A tryptophan on a β-strand is the landmark of this binding site, on a Suppressor of fused-like domain-containing protein from Eubacteriales. Every binding effect described here, like every structure, was computed rather than measured.

Target sequence: MDINKIIAKKELEVIGGKPKVFRYWDEKEKKSIDIMSCIDRPYTGVMSCATIGLSEYDIGMLSDNKKLRLELLGACDVTEELFPNIVSTTAFEIMERDNCGYGHIIPNVIQQYIYDCEMKHVYLVNPFLWNGFKSIEFEDRKVAWLLIIPISNEEKDYALVNGWNALETKFEEADIDIFNLRRKSIV

Starting binder, a 67-residue minibinder: MRRVEFEFSDIEDPLEQLEAALDASKLYEKWRKRLGLSSDDDVVVIEDVDDDEDLEEKLRRAFRERR

Backbone model:
């Protein structure tokens, strides 16, 4: 069975709705990735995006003596037409990394598309917006999902000094609108 | 950044749509690399899914018509 079809089926089962599939290429057209987009998921007015194929890339990580591979999730107000581009660019950055996972920051992936936005980077977290994105074990690898959360320069600096747990606590206390790409920085 | 959507006009089941779109995307990338081609369009529409014509030929025709 095709690993990417197993991944995509899980993404549709968990996110739901009517999927659209796009293939994205990086600037030099040397890398590409599929993104499934589902509008009005998990809530009306929100678009969910999920990568299909990032897990084909070895990022130098292990879990229980298996290669740990990733797929990305994102969710944003449906009016942010460039959000899938931000997801795809984040994936392209991860493809070139040796050690990437929960709590990591992928810099400048928003800044490339939206010049005057306070949100510049993305932060990788467990996919708390949905119930059911538990990792899948295959014979030679384990595939896990991470959610991207847009963050500002100030939020990035705060996390680098105080740790990601401290930043997440601030997000929870402020009840940030993670679907609003144009939200204000909380620090 | 360039993107292409794969749309099947006659498929109503979401899982069937998703799987067909993934097959089309994989074949599109294979053909694009082999032939050195690119498309100006954001959407590749595949029609007549009940026809016995295989997906590769449907995609090749759709790609040819957009050149």
């Amino acid at each position: 069975m095709d690993i990417n079809k197993i991944i995509a089926k899980k993404e549709l089962e968990v996110i739901g709705g009517k999927p659209k599939v796009f293939r994205y290429w990086d600037e030099k057209e040397k890398k590409s990735i599929d993104i499934m987009s589902c509008i009005d998921r998990p809530y009306t007015g929100v678009m969910s995006c999920a990568t299909i194929g990032l897990s084909e890339y070895d990022i130098g990580m292990l879990s229980d003596n298996k290669k740990l591979r990733l797929e990305l999730l994102g969710a944003c107000d449906v009016t942010e037409e460039l959000f899938p581009n931000i997801v795809s660019t984040t994936a392209f950055e991860i493809m070139e990394r040796d050690n990437c996972g929960y709590g990591h920051i992928i810099p400048n992936v928003i800044q490339q598309y939206i010049y005057d936005c306070e949100m510049k980077h993305v932060y990788l977290v467990n996919p708390f917006l949905w119930n059911g994105f538990k990792s899948i074990e295959f014979e030679d690898r384990k595939v896990a999902w991470l959610l991207i959360i847009p963050i500002s320069n100030e939020e990035k600096d705060y996390a680098l000094v105080n740790g990601w747990n401290a930043l997440e606590t601030k997000f929870e206390e402020a009840d940030i609108d993670i679907f609003n790409l144009r939200r204000k920085s909380i620090v | 950044m360039r993107r292409v959507e794969f749309e099947f006009s006659d498929i109503e089941d979401p899982l069937e749509q998703l799987e067909a779109a993934l097959d089309a995307s994989k074949l599109y990338e294979k053909w694009r690399k082999r032939l050195g081609l690119s498309s100006d369009d954001d959407v590749v529409v595949i029609e007549d899914v009940d026809d016995d014509e295989d997906l590769e030929e449907k995609l090749r025709r759709a790609f040819r018509e957009r050149r």

In the starting model, the binder's first strand paired with the target strand running from V21 to that tryptophan, W25. The binder's first helix lay alongside, reaching from target P19 and L12 across to W25.

## Variant 1: E19L and S39A

Binder E19, in the first helix, rested against target K5, while loop residue S39 had no stable partner. Swapping both was expected to enhance affinity, and this variant became the current lead. L19 still met K5, and A39 settled against target W25 and E29, with a backbone hydrogen bond to the latter. Added nonpolar contact may explain the gain, though neither swap was tried alone.

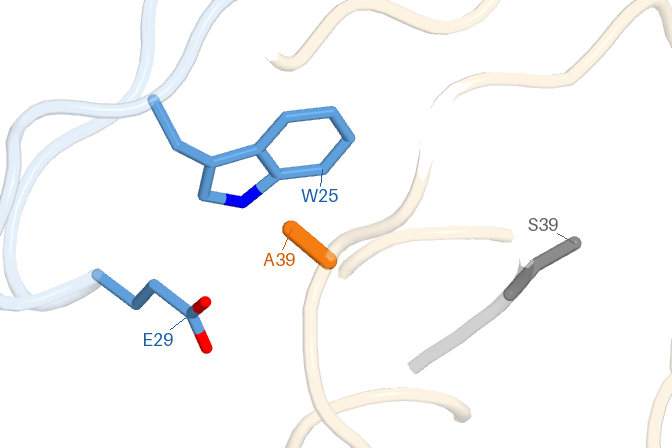
S39A beside target W25 and E29, with the old side chain gray, the new one orange and target residues blue. Only one of the repeated predictions is pictured each time, with dashes for its possible hydrogen bonds; the discussion ignores those that don't recur across predictions.

## Variant 2: V4I and A21E

Binder V4 paired its backbone with target R23 and touched W25; helix residue A21 sat against target V21. Predicted affinity decreased sharply. I4 kept valine's contacts and E21 formed a salt bridge with target K20, but the binder shifted and its F6 lost backbone pairing with V21. Glutamate may have been too bulky here, though V4I could have contributed.

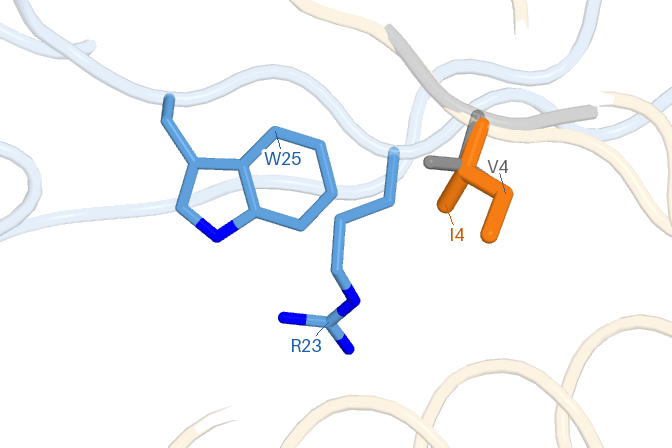
V4I with target R23 and W25.

## Variant 3: F6H and R32L

Binder F6 hydrogen-bonded through its backbone to target V21, and R32 lay against target W25 while forming a salt bridge with target E29. The variant came out far behind in the prediction, with no reliable binding geometry. Leucine cannot make that bridge, and the more polar histidine may have unsettled the strand; either could be responsible.

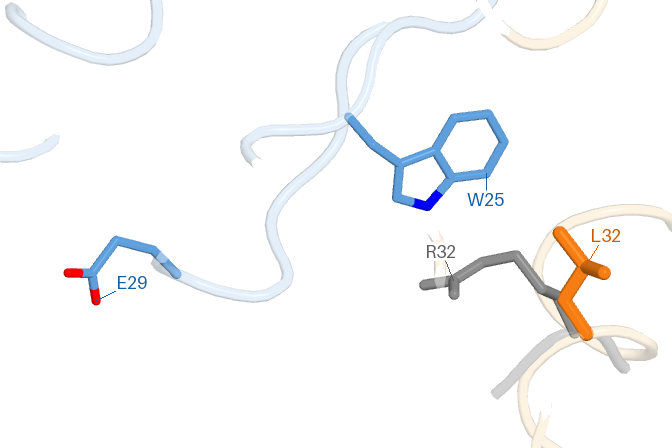
R32L with target W25 and E29.

## Variant 4: R3K

On the binder's first strand, R3 lay across target F22 and Y24, hydrogen-bonding to the tyrosine. Lysine left predicted affinity about the same. It touched both rings without the hydrogen bond, suggesting that bond was dispensable.

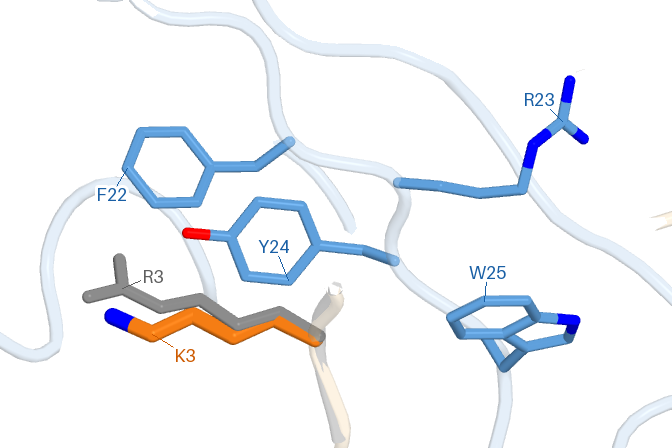
R3K along target F22, R23, Y24 and W25.

## Variant 5: R2S and Q17N

Binder R2 made a salt bridge with target E29 and a hydrogen bond to the backbone of E27; helix residue Q17 only grazed target K18 and P19. The swaps came out level with the current lead in the prediction. S2 paired its backbone with target W25, and N17 had no lasting contact. Neither original side chain appeared essential.

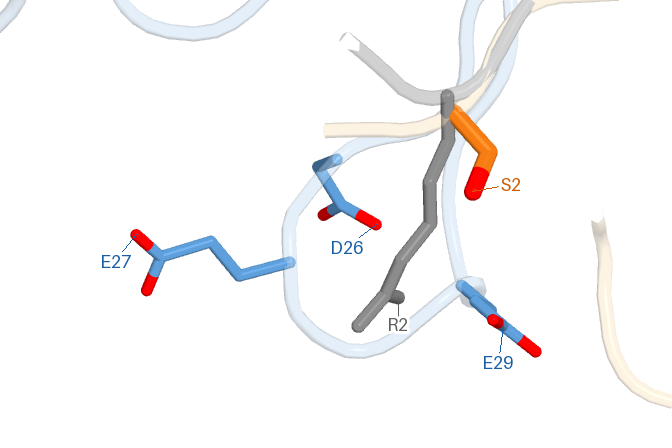
R2S near target D26, E27 and E29.

## Variant 6: P14Q and E29D

These swaps involved opposite ends of the binder's first helix: P14 touched target P19, and binder E29 leaned on target R23 and W25, hydrogen-bonding to the tryptophan. Together they were expected to hurt greatly, and no dependable pose emerged. The shorter aspartate may not have reached W25, or losing proline may have loosened the helix's start.

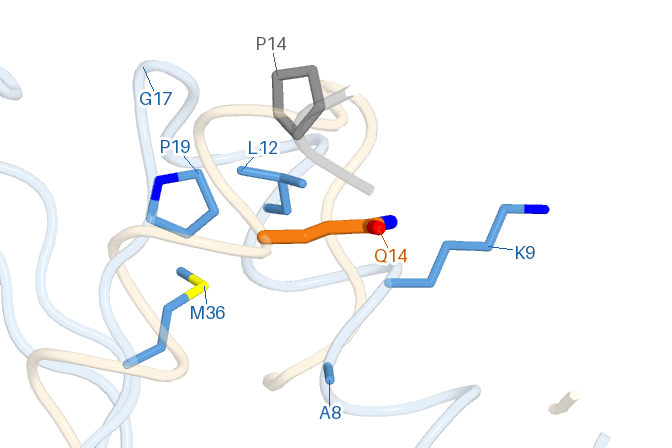
P14Q among target A8, K9, L12, G17, P19 and M36.

## Variant 7: S25E and A39S

Binder S25, midway along the helix, hydrogen-bonded to target R23 and D34, while A39 nestled against target W25 and E29. Predicted affinity decreased steeply. E25 gained a salt bridge with R23 but brought negative charge close to D34, and binder V4 lost its hold on R23 and W25. S39 hydrogen-bonded to target E29 but left W25. Crowding and repulsion at binder position 25 are plausible causes, although the swaps were not separated.

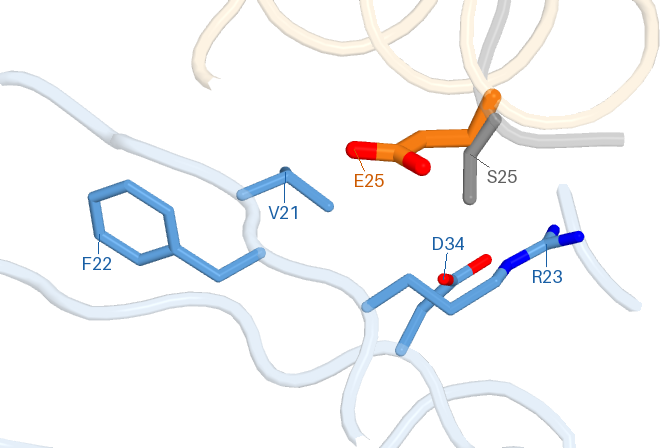
S25E with target V21, F22, R23 and D34.

## Variant 8: A39E

Binder A39, touching target W25 and hydrogen-bonded by its backbone to target E29, was now swapped alone. The change was expected to reduce affinity. E39 lost the tryptophan contact and that bond, and placed its carboxylate near target E29, whose salt bridge with binder R2 disappeared. Repulsion between the acids was the likely cost.

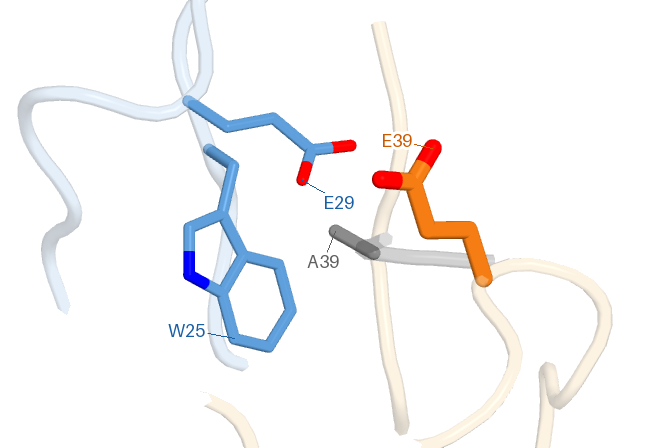
A39E with target W25 and E29.

## Variant 9: E5K

Strand residue E5 of the binder rested on target F22. Reversing its charge was expected neither to help nor to hurt. K5 kept the ring contact and also touched target K20 despite their like charges, so charge seemed unimportant here.

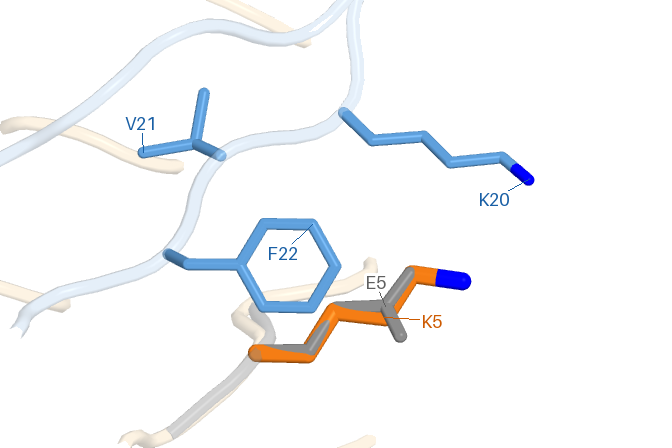
E5K with target K20, V21 and F22.

## Variant 10: R3M and E29V

Binder R3 contacted target F22 and Y24, and binder E29 contacted target R23 and W25. This pair of swaps came out behind in the prediction. M3 still touched both rings without a hydrogen bond, much as lysine had, whereas V29 kept only R23. That points to the lost W25 contact and hydrogen bond, without proving it.

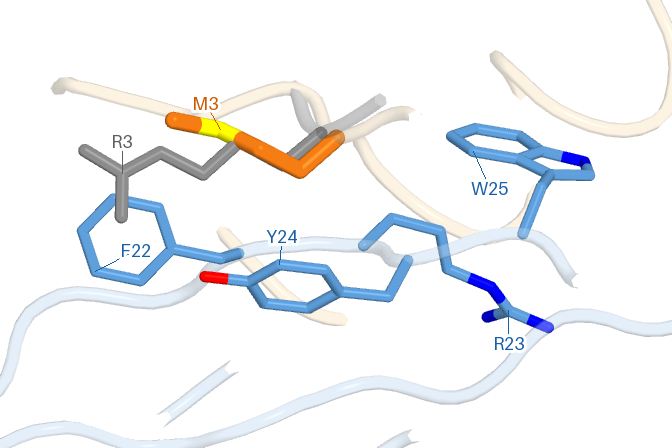
R3M along target F22, R23, Y24 and W25.

## Variant 11: A62F

A62, in the binder's second helix, had no regular contact with the target. With phenylalanine there, predicted affinity increased, and the variant became the current lead. F62 also stayed off the target, so the contacts do not explain the gain; better packing within the binder is one possibility.

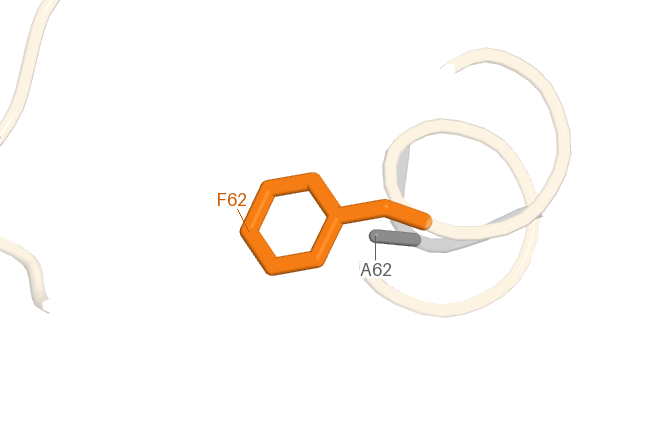
A62F, with no target residue near enough to be drawn.

## Variant 12: E5L

Binder E5, against target F22, was swapped for a hydrophobic residue. Predicted affinity was essentially unchanged. L5 touched both K20 and F22 of the target, but the extra nonpolar contact apparently added little.

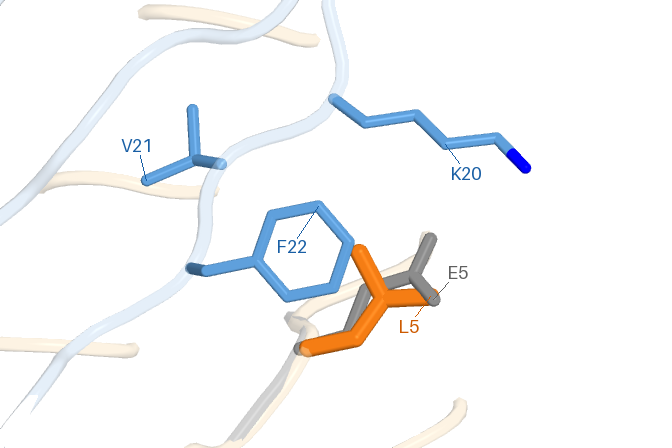
E5L with target K20, V21 and F22.

## Variant 13: A21G

The methyl group of binder A21 sat against target V21. Removing it was expected to reduce affinity greatly, and the binder could no longer be placed reliably. Glycine probably left a gap at the interface and may also have weakened the helix through its flexibility.

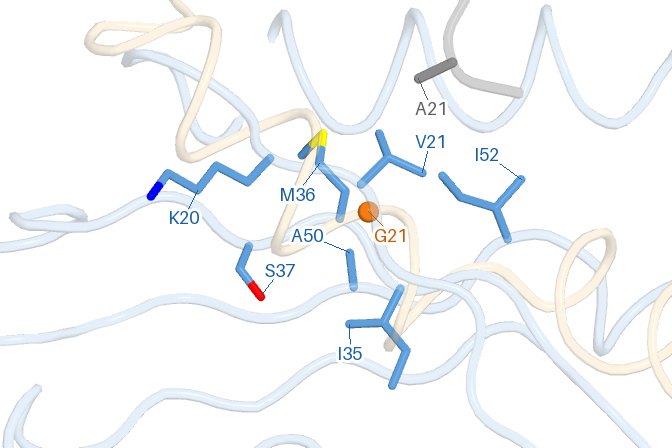
A21G amid target K20, V21, I35, M36, S37, A50 and I52.

## Variant 14: R2K and E5L

Binder R2 had backbone pairing with target W25 and a salt bridge with target E29, while E5 touched target F22. In the prediction, the variant roughly tied with the current lead. K2 preserved both interactions, as suits another long cation, and L5 again met target K20 and F22.

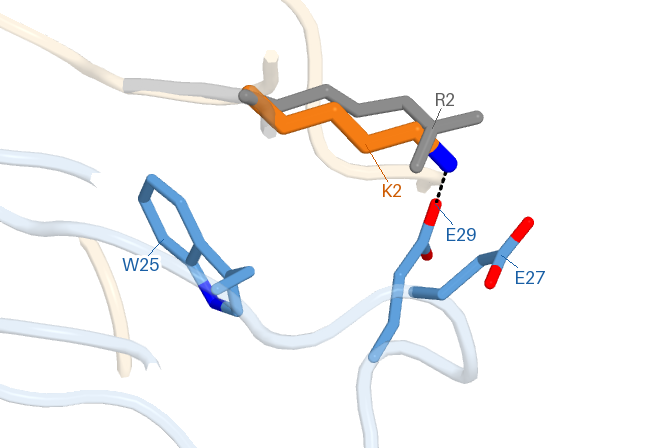
R2K with target W25, E27 and E29.

## Variant 15: E5L and K26R

Here the swap of binder E5, beside target F22, accompanied one at helix residue K26, which just brushed target R23. Little change in affinity was expected. L5 behaved as before, and R26 formed a salt bridge with target D2. Such a bridge may be worth little if exposed to water.

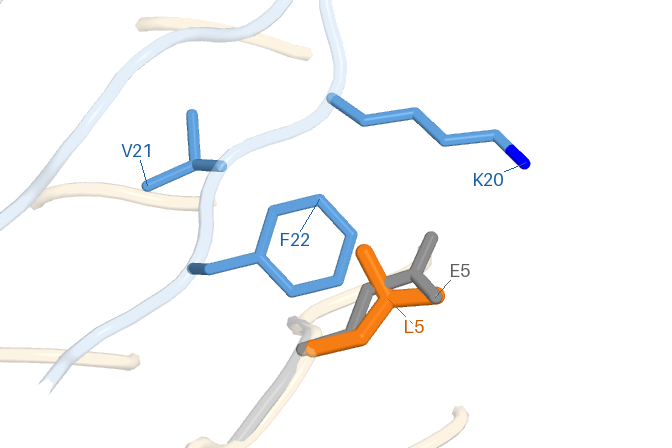
E5L beside target K20, V21 and F22.

## Variant 16: P14E and V45F

Binder P14 touched target P19, and V45, on the binder's second strand, had no persistent target contact. The combination was expected to hurt. E14 reached target K18 as well as P19, while F45 stayed clear of the target. These contacts do not explain the loss, which might reflect a changed helix start or crowding inside the binder.

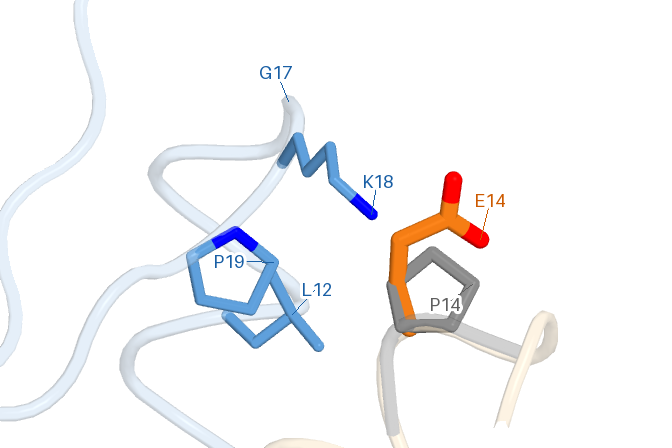
P14E with target L12, G17, K18 and P19.

## The resulting design

Variant 11 was the best overall, carrying E19L, S39A and A62F. It came out far ahead of the starting binder in the prediction, with a confidently modelled interface.

Final sequence: MRRVEFEFSDIEDPLEQLLAALDASKLYEKWRKRLGLSADDDVVVIEDVDDDEDLEEKLRRFFRERR

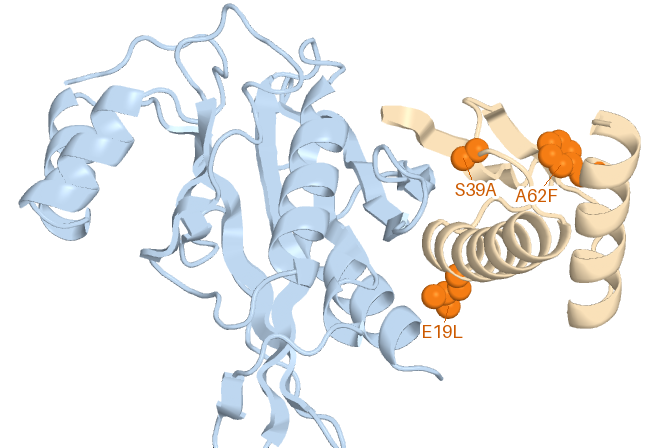
The whole final complex, with the target pale blue, the binder pale orange and side chains that differ from the start as orange spheres.

## What the target wants

The predictions favor a binder strand whose positions 2, 4 and 6 pair with the backbone of target W25, R23 and V21. Around target W25 they favor binder V4, Y28, E29, R32 and A39, combining nonpolar contact with a hydrogen bond from binder E29 and a salt bridge from R32 to target E29.

Along the binder helix, the favored design has alanine at 21 against target V21 and a small hydrogen-bonding serine at 25 facing target R23 and D34. Leucines 15, 18 and 22, never swapped, cover target L12, M36 and I52, while L19 and D23 meet target K5. Away from the interface, phenylalanine is preferred to alanine at binder position 62.

Binder positions 2, 3 and 5 tolerated the swaps tried, apart from an unresolved R3M, and extra contacts at 5 and 26 brought no predicted gain. The clearest things to avoid are glycine at 21 and glutamate at 39. Glutamate at 21 or 25, and replacing F6, P14, E29 or R32 of the binder, also look unfavorable, though that evidence comes only from paired swaps.